The starting design was an antibody Fv modelled against tRNA-(guanine-N1)-methyltransferase from Yersiniaceae, where it sat across a loop and the helix that follows. Every structure and every effect on binding described here was predicted by computation, not measured.

Target: MKIQHDAICAELRSWAAETKQEIVAAEVAQAYFDLGGGDIPFTPNVNEQATYNNKQRLFRWIDSDTEKAREKVSELVPAILRALPAERRARLENPNSVNYLAAQALRDFSLAMSAVLLGCSDMSQKLIKATEAIHALIPVTQQLIA

Starting design: VH: EVQLQQSGPELVQPGASVKISCKTSGYTFTNDDMHWVKQSHGKSLEWIGGIEPDNGKTSYKQSFKDKATLTVDKSSSTAYMELNSLTSEDSAVYYCATLGFLYWGQGTLVTVSA VL: DILLTQSPAILSVSPGERVSFSCRASQSVFNSLHWFQQRINGSPRLLIEYAKDQASGIPSRFSGSGSGTDFTLTINSVESEDIADYYCQQIFDPEMTFGSGTKLEIK

Co-folded model of the target and the binder:
């Protein structure tokens, strides 16, 4: 359940490398205000200086080893998760959920087909299991569309 | 330890130009903008402008746009400010500051004598 | 241009007293307001960033409060080493500005 501080920071740095630190900070700051704000000293993204200031705050906390910086990042986790692109968020929350369930469905399907071809007495049970594994995958694929 | 070491005092004649240096150490030069601030004798602080060290992009207070030119040399981690067409009103102490104004140079006194 | 008005121009207090410095902005700067100390012949020293956050190495007796247009720097128990000029700065607008300053005198 608890997301590691280093994983959060690595994901934000990776997102910034593919885009810009300013974009990442603007999205996190907007998400923070959308969730009701609080004591984090972000400014609404109304001009380039405000965006720059939010970037400086966020990335200094991420790059810092201090307990206070870690507390700031911890307070921001809900905003960070809301702001992250869906695939990056999924890596933090359930890093193997699509791949794990897809692999499980492939394995169960393979076993079921083998049982059918060989005429095993448990072939119906294995087909049911494969069907259930495929069914479990559907909701996870809908998360990737967001 | 972060240090900003500015060049020494300048005594110049009206109409001349001066170039002040701000040599940095103890942090990665491209991590933050470098700002320049003017303080006339007995008066408040006045922001002149800033420069992004990575790409050289500058911003200036409108009143300094034709007075000051900011540059950087990334290879020496040094920022520069050139002041042109000096008048007695340009006599002041000039500071460089970085990392969100946490660190300041020691100041450079510029005196423009009649 | 965002004008920062500091009041009063001079504060004269005894050691151990609580003192407050006022900074008023001509328009909202949200929390983008810094406080500086400048001792005689010294460079400005960042005390408080973003209205409330103490800068690194600053004694706990210094605190900041406010948001929007009205900001306060407070020294809970003034010490003789606090003799200095104090400035606010807004960093919300791309053209940053400083207040006119308040001089602290210790009796």
């Amino acid at each position: 359940m608890k997301i590691q501080h280093d994983a959060i920071c690595a994901e934000l740095r990776s997102w910034a490398a593919e885009t810009k630190q300013e974009i990442v900070a603007a999205e996190v700051a907007q998400a923070y205000f959308d969730l009701g704000g609080g004591d984090i000293p972000f400014t609404p993204n109304v001009n380039e200086q405000a965006t720059y200031n939010n970037k400086q705050r966020l990335f200094r906390w991420i790059d810092s080893d201090t307990e206070k910086a870690r507390e700031k990042v911890s307070e921001l986790v809900p905003a960070i998760l809301r702001a992250l692109p869906a695939e990056r968020r999924a890596r933090l929350e359930n890093p193997n959920s699509v791949n794990y369930l897809a692999a499980q469905a492939l394995r169960d399907f393979s076993l079921a087909m083998s049982a059918v071809l060989l005429g095993c007495s448990d072939m119906s049970q294995k087909l049911i299991k494969a069907t259930e594994a495929i069914h479990a995958l559907i909701p996870v694929t809908q998360q990737l569309i967001a | 330890e972060v240090q900003l070491q500015q060049s020494g005092p300048e005594l110049v004649q009206p109409g001349a130009s001066v170039k002040i240096s701000c040599k940095t150490s103890g942090y990665t030069f491209t991590n933050d903008d470098m700002h320049w601030v003017k303080q006339s004798h007995g008066k408040s602080l006045e922001w002149i402008g800033g420069i992004e060290p990575d790409n050289g992009k500058t911003s200036y207070k409108q009143s300094f746009k034709d007075k000051a030119t900011l540059t950087v040399d990334k290879s020496s981690s040094t920022a520069y400010m050139e002041l042109n067409s000096l008048t007695s009103e340009d006599s002041a102490v000039y500071y460089c500051a970085t990392l969100g104004f946490l660190y300041w140079g020691q100041g450079t006194l510029v005196t423009v004598s009649a | 241009d965002i004008l920062l008005t500091q009041s009063p121009a001079i504060l004269s207090v005894s050691p151990g007293e609580r003192v407050s410095f006022s900074c008023r902005a001509s328009q909202s700067v949200f929390n983008s307001l810094h406080w500086f100390q400048q001792r005689i012949n010294g460079s400005p020293r960042l005390l408080i960033e973003y209205a409330k956050d103490q800068a690194s190495g600053i004694p706990s007796r210094f605190s900041g409060s406010g948001s929007g247009t009205d900001f306060t720097l407070t020294i809970n128990s003034v010490e003789s080493e606090d003799i200095a000029d104090y400035y606010c700065q807004q960093i919300f607008d791309p053209e940053m500005t400083f207040g006119s300053g308040t001089k602290l005198e210790i009796k």

Numbering is sequential along each chain. Binder residues are marked VH or VL, and unmarked ones belong to the target.

CDR-L1 and VL Phe92 covered the loop from Pro41 to Val46. Along the helix, CDR-L3 met Gln49 and Asn53, while CDR-H1 reached Tyr52, Gln56 and Arg60. VL Glu49, VL Tyr50 and VL Asp53 gathered around Arg57.

## Design 1: VH Asp32Lys

VH Asp32, in CDR-H1, hydrogen-bonded to Tyr52 and Gln56 and formed a salt bridge with Arg60. With lysine there, predicted affinity fell, and the starting design remained the reference. The lysine hardly engaged any of the three, although VH Asp33 gained a hydrogen bond to Tyr52. Losing those partners and placing a positive charge near Arg60 probably both hurt.

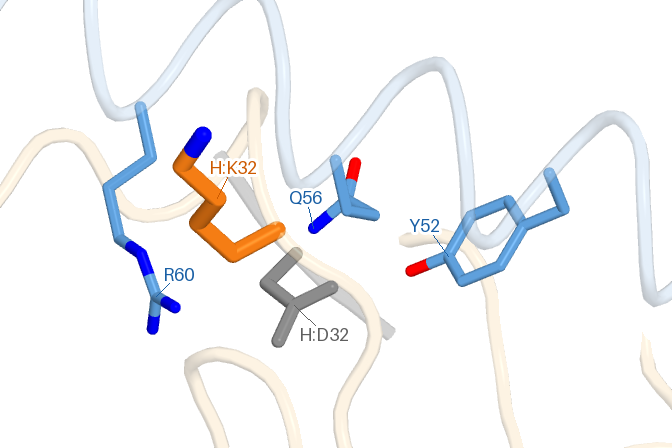
VH Asp32Lys, with the old side chain gray, the new one orange, and target residues Tyr52, Gln56 and Arg60 blue. Only one of the repeated predictions is pictured each time, with dashes for its possible hydrogen bonds; the text goes by what most predictions agree on, which may be fewer bonds.

## Design 2: VL Tyr50Lys

Lysine replaced the CDR-L2 tyrosine that lay against Asn53 and Arg57. The prediction was strongly unfavorable, and the mutation was dropped. The complex could not be placed reliably, so repulsion from Arg57 is only a plausible explanation.

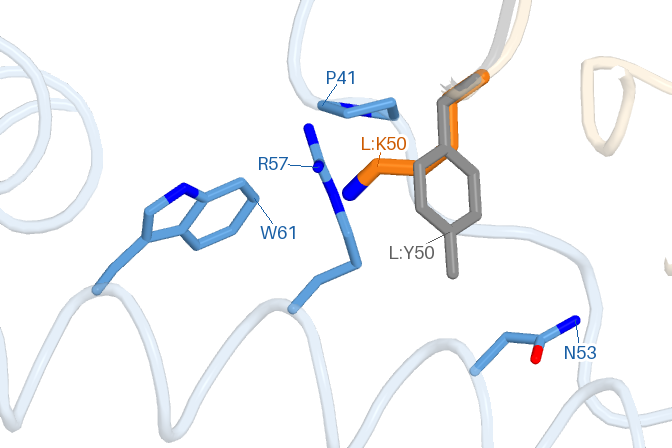
VL Tyr50Lys laid onto the earlier design's pose, with Pro41, Asn53, Arg57 and Trp61.

## Design 3: VH Leu99Met

VH Leu99, in CDR-H3, only grazed Arg60. Methionine left predicted binding essentially unaffected, and the reference stood. Its backbone hydrogen-bonded to Arg60, while VH Asp32 lost its bond to Tyr52, so gain and loss may have cancelled.

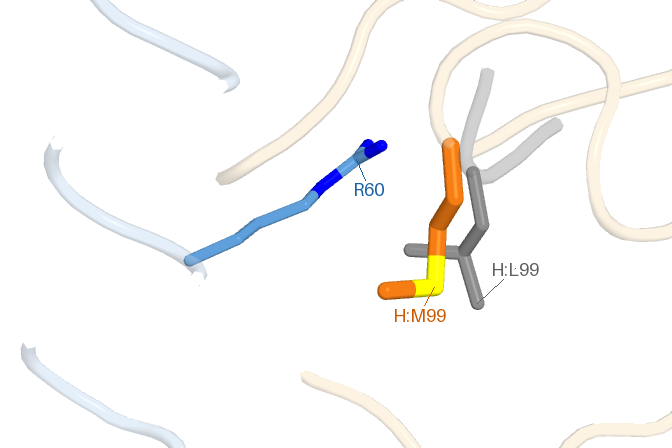
VH Leu99Met beside Arg60.

## Design 4: VL Phe92Leu

In CDR-L3, VL Phe92 rested on Thr43 and Val46. With leucine, computed affinity rose, and this design became the reference. The ring's packing gave way to a backbone hydrogen bond to Asn47. Elsewhere, VL Phe30 reached Val46, the VH Asn31 backbone bonded to Gln56, and VL Tyr50 left Asn53. A smaller hydrophobic side chain may have let the Fv settle where its backbone could bond better.

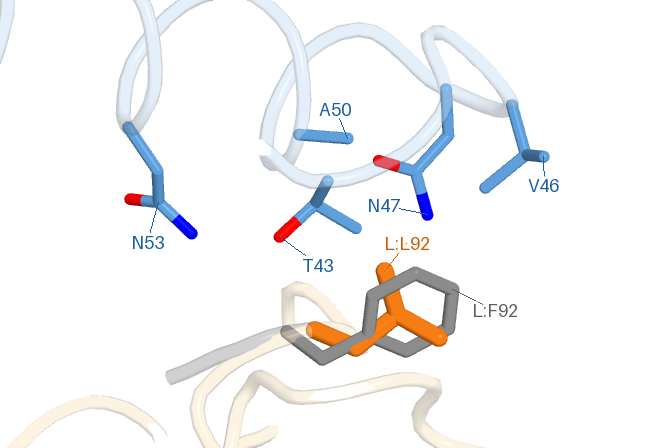
VL Phe92Leu among Thr43, Val46, Asn47, Ala50 and Asn53.

## Design 5: VL Glu49Tyr

This mutation put tyrosine in place of a framework glutamate that was salt-bridged to Arg57. It was computed to be highly unfavorable and was not kept. No dependable pose emerged. Removing a countercharge for Arg57, adding a bulky ring, or both could have been responsible.

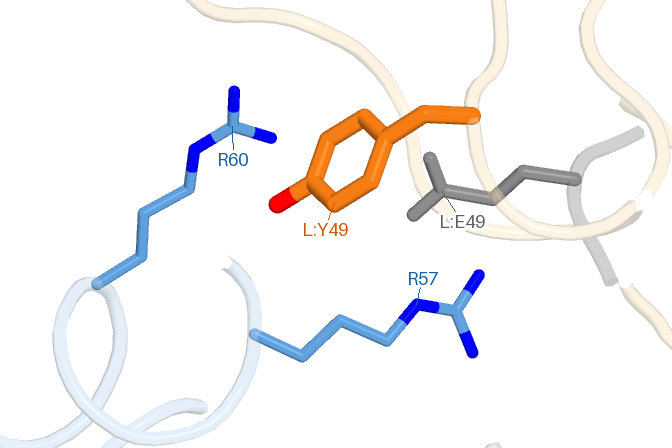
VL Glu49Tyr with Arg57 and Arg60.

## Design 6: VH Asp33Lys

In the reference, VH Asp33 of CDR-H1 held Tyr52 through a backbone hydrogen bond. The verdict on lysine was improved predicted binding, and it joined VL Phe92Leu in the reference. It kept the backbone bond, lay against Tyr52 and hydrogen-bonded to Gln49. VH Lys57 also gained a salt bridge with Glu48, and VL Met96 packed against Gln49. Lysine probably suited the site because its long aliphatic stem can cover a ring while its amine reaches a polar partner.

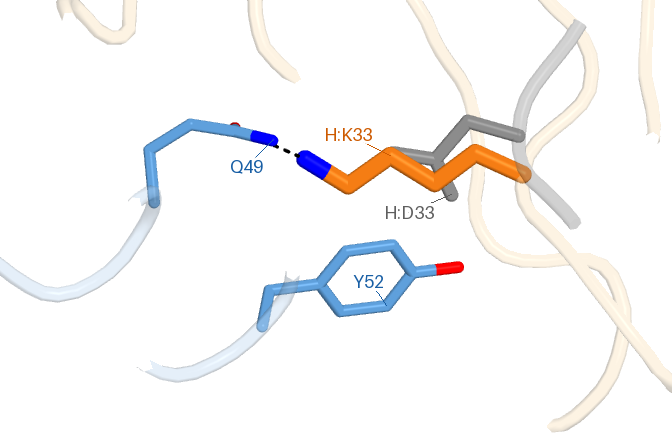
VH Asp33Lys with Gln49 and Tyr52.

## Design 7: VL Pro94Glu

VL Pro94, in CDR-L3, leaned on Gln49. With glutamate, modelled affinity scarcely moved, so proline stayed. The glutamate made little contact with Gln49, suggesting that the proline's packing there was worth little.

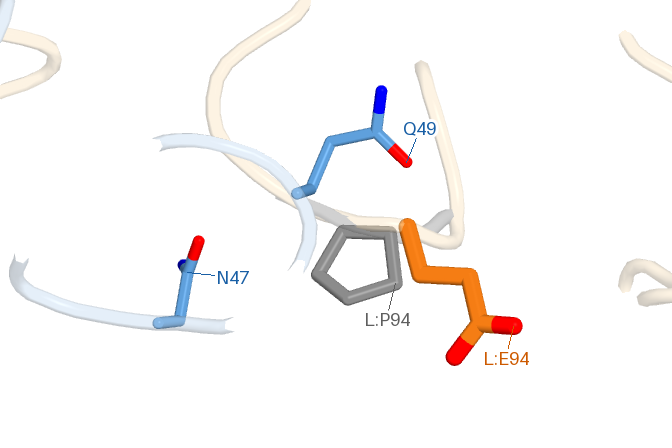
VL Pro94Glu near Asn47 and Gln49.

## Design 8: VL Asn31Arg

VL Asn31, in CDR-L1, hydrogen-bonded to Thr43 and the backbone of Phe42. Arginine had no clear predicted effect and was not retained. It bonded instead to the backbone of Asp39 and lay against Pro41, apparently exchanging one hold on the loop for a comparable one.

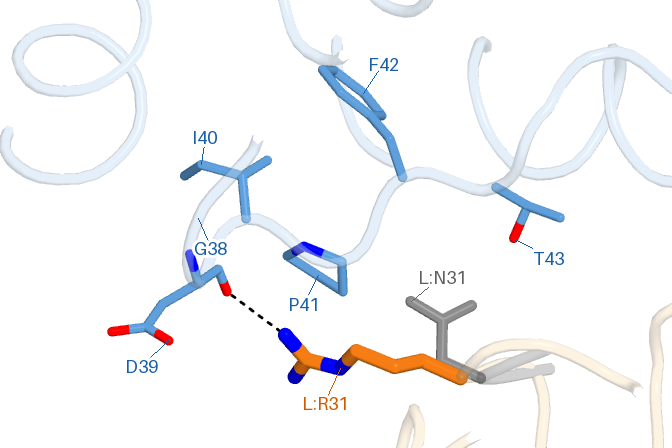
VL Asn31Arg alongside the target stretch from Gly38 to Thr43.

## Design 9: VL Pro94Thr

Threonine replaced the proline resting on Gln49. On balance, computed binding was unaffected, and the reference was unchanged. Like glutamate, threonine only brushed Gln49, again implying that neither this contact nor proline's rigidity was essential.

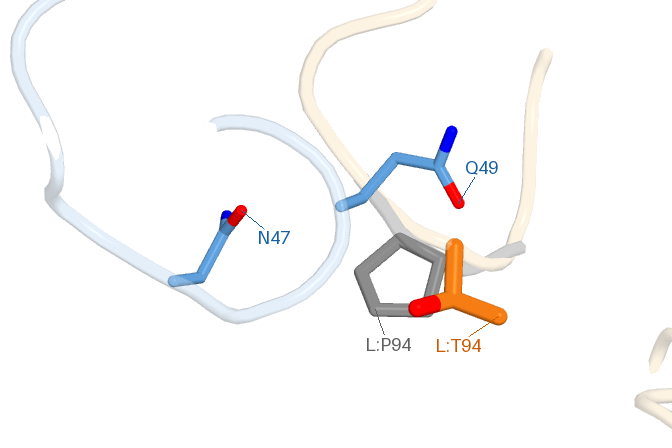
VL Pro94Thr near Asn47 and Gln49.

## Design 10: VL Phe30Tyr

VL Phe30, in CDR-L1, covered Thr43, Pro44 and Val46. With tyrosine, predicted affinity held about level, and phenylalanine stayed. The new ring covered the same residues, and its hydroxyl seemed to add nothing.

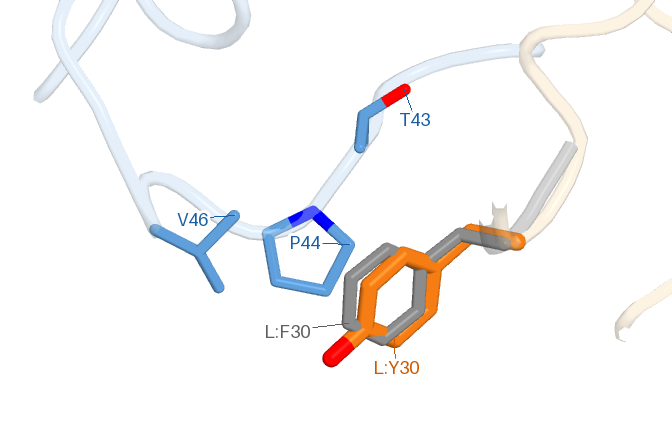
VL Phe30Tyr with Thr43, Pro44 and Val46.

## Design 11: VL Phe30Met

Methionine replaced the same ring over Thr43, Pro44 and Val46. This was predicted to be unfavorable and was discarded. Methionine still touched all three. Backbone hydrogen bonds appeared from VH Leu99 to Arg60 and from VL Gln54 to Lys68, while VL Pro94 lost Gln49. These contacts do not readily explain the decline. Since tyrosine was tolerated, a flat, rigid ring may fit this loop better than a flexible chain.

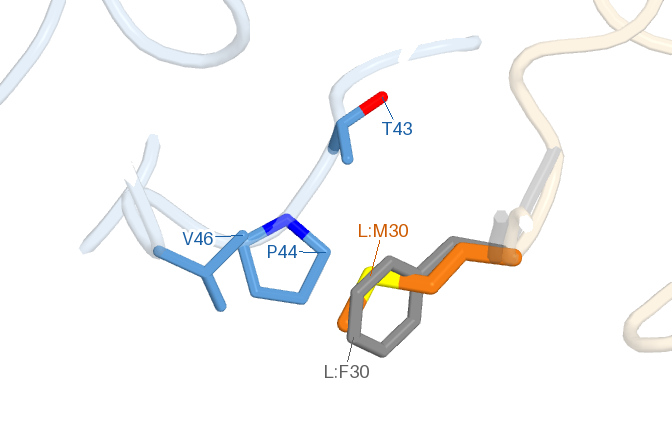
VL Phe30Met with Thr43, Pro44 and Val46.

## Design 12: VH Asn31Ser

VH Asn31, in CDR-H1, bonded to Gln56 through its backbone. Serine left modelled binding much the same and was not adopted. The backbone bond survived, and Arg60 swapped the salt bridge it had in the reference, with VL Glu49, for one with VH Asp32, probably an even trade.

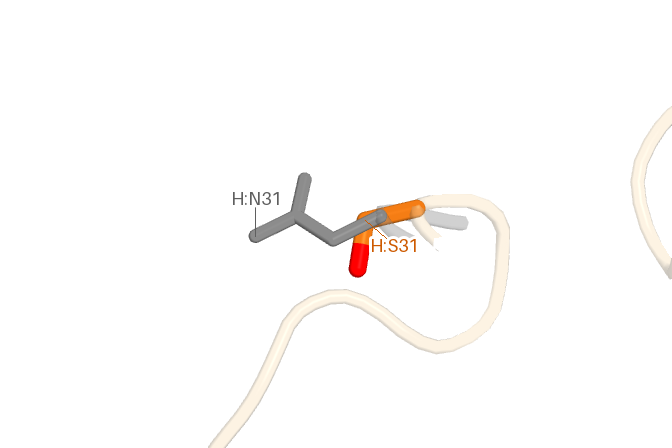
VH Asn31Ser, with no target residue close enough to be drawn.

## Design 13: VH Asp32Ser

In the reference, VH Asp32 hydrogen-bonded to Tyr52 and Gln56. With serine, computed affinity dropped, so aspartate was kept. The shorter side chain scarcely reached either partner. Lysine had lost the same bonds, which suggests that the site needed the carboxylate's reach and hydrogen-bond acceptors.

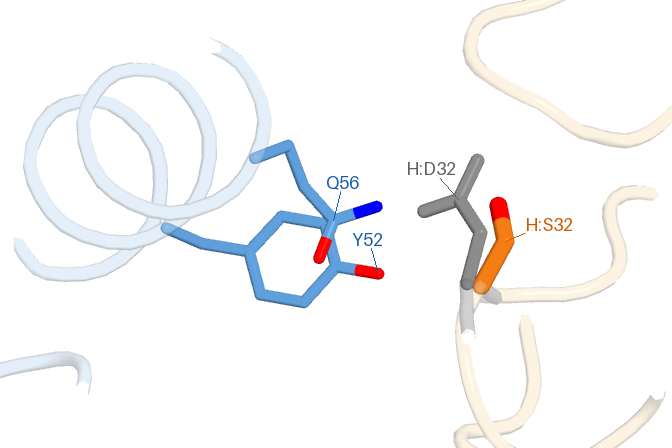
VH Asp32Ser with Tyr52 and Gln56.

## Design 14: VH Asn31His

Histidine replaced the asparagine whose backbone held Gln56. The mutation was about neutral in the prediction, and the reference stood. The bond persisted, as it had with serine, consistent with a main-chain contact that depends little on the side chain.

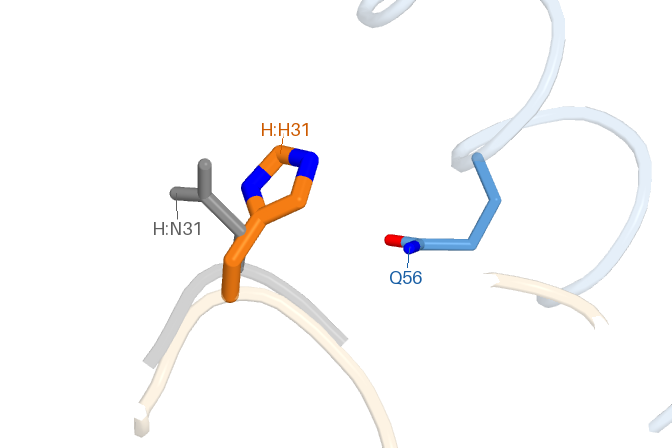
VH Asn31His beside Gln56.

## Design 15: VL Tyr50Asp

VL Tyr50 now lay against Pro41 and Arg57. The result with aspartate was better predicted binding, and it was carried into the reference. Aspartate still touched Pro41 and formed a salt bridge with Arg57. VL Ser32 switched its hydrogen bond from Thr43 to Arg57 and VL Pro94 reached Asn47, while VL Asn31 lost Thr43 and VL Phe30 lost Val46. Pairing with the arginine apparently outweighed a looser hold on the loop, in keeping with the poor prediction for lysine here.

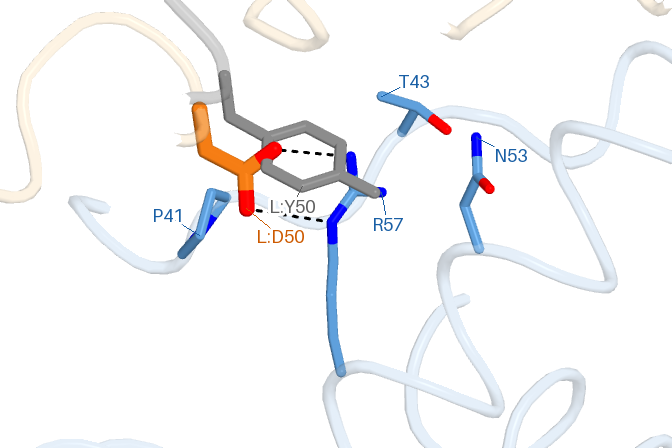
VL Tyr50Asp among Pro41, Thr43, Asn53 and Arg57.

## Design 16: VL Asp50Gln

Glutamine replaced the aspartate that touched Pro41 and paired with Arg57. Predicted affinity fell steeply, and aspartate stayed. Glutamine packed against both residues and bonded to the Pro41 backbone, and CDR-L1 recovered its contacts with Thr43 and Val46. However, Arg57 lost this salt bridge and its bond to VL Ser32, and VL Pro94 left Asn47 and Gln49. Across the residues seen at this position, negative charge was the likeliest advantage.

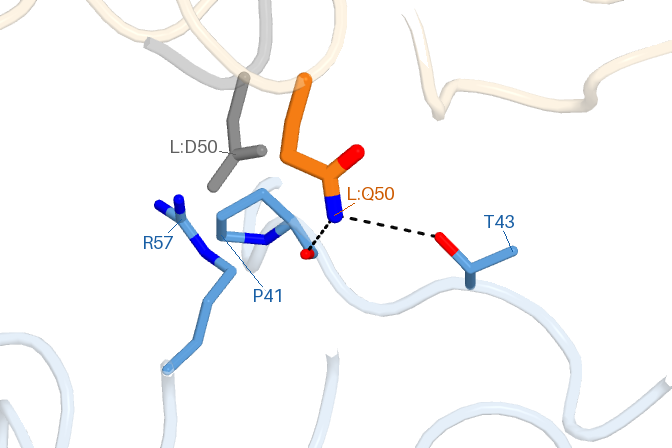
VL Asp50Gln with Pro41, Thr43 and Arg57.

## The final design

Design 15 was the best overall, combining VH Asp33Lys with VL Tyr50Asp/Phe92Leu. It was predicted to bind far better than the starting design, and its interface was modelled with confidence.

Final design: VH: EVQLQQSGPELVQPGASVKISCKTSGYTFTNDKMHWVKQSHGKSLEWIGGIEPDNGKTSYKQSFKDKATLTVDKSSSTAYMELNSLTSEDSAVYYCATLGFLYWGQGTLVTVSA VL: DILLTQSPAILSVSPGERVSFSCRASQSVFNSLHWFQQRINGSPRLLIEDAKDQASGIPSRFSGSGSGTDFTLTINSVESEDIADYYCQQILDPEMTFGSGTKLEIK

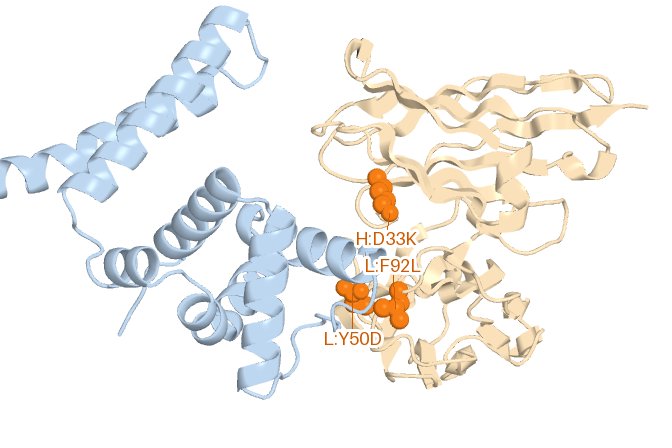
The whole final complex, with the target pale blue, the binder pale orange, and side chains that differ from the start as orange spheres.

## What the target asks of a binder

The predictions favored acidic side chains around Arg57, with aspartate at VL 50 and the framework glutamate retained at VL 49. Along the helix, they favored aspartate at VH 32 to bond with Tyr52 and Gln56, and lysine at VH 33 to cover Tyr52 and reach Gln49. These neighbors responded oppositely to the same charge reversal, so charge is best matched position by position.

Over the loop, the predictions favored an aromatic ring at VL 30 but leucine over phenylalanine at VL 92. VH 31, VH 99, VL 31 and VL 94 tolerated the mutations tried without clear gain.

The choices to avoid, by the same predictions, were lysine or glutamine at VL 50 and tyrosine at VL 49, followed by lysine or serine at VH 32 and methionine at VL 30.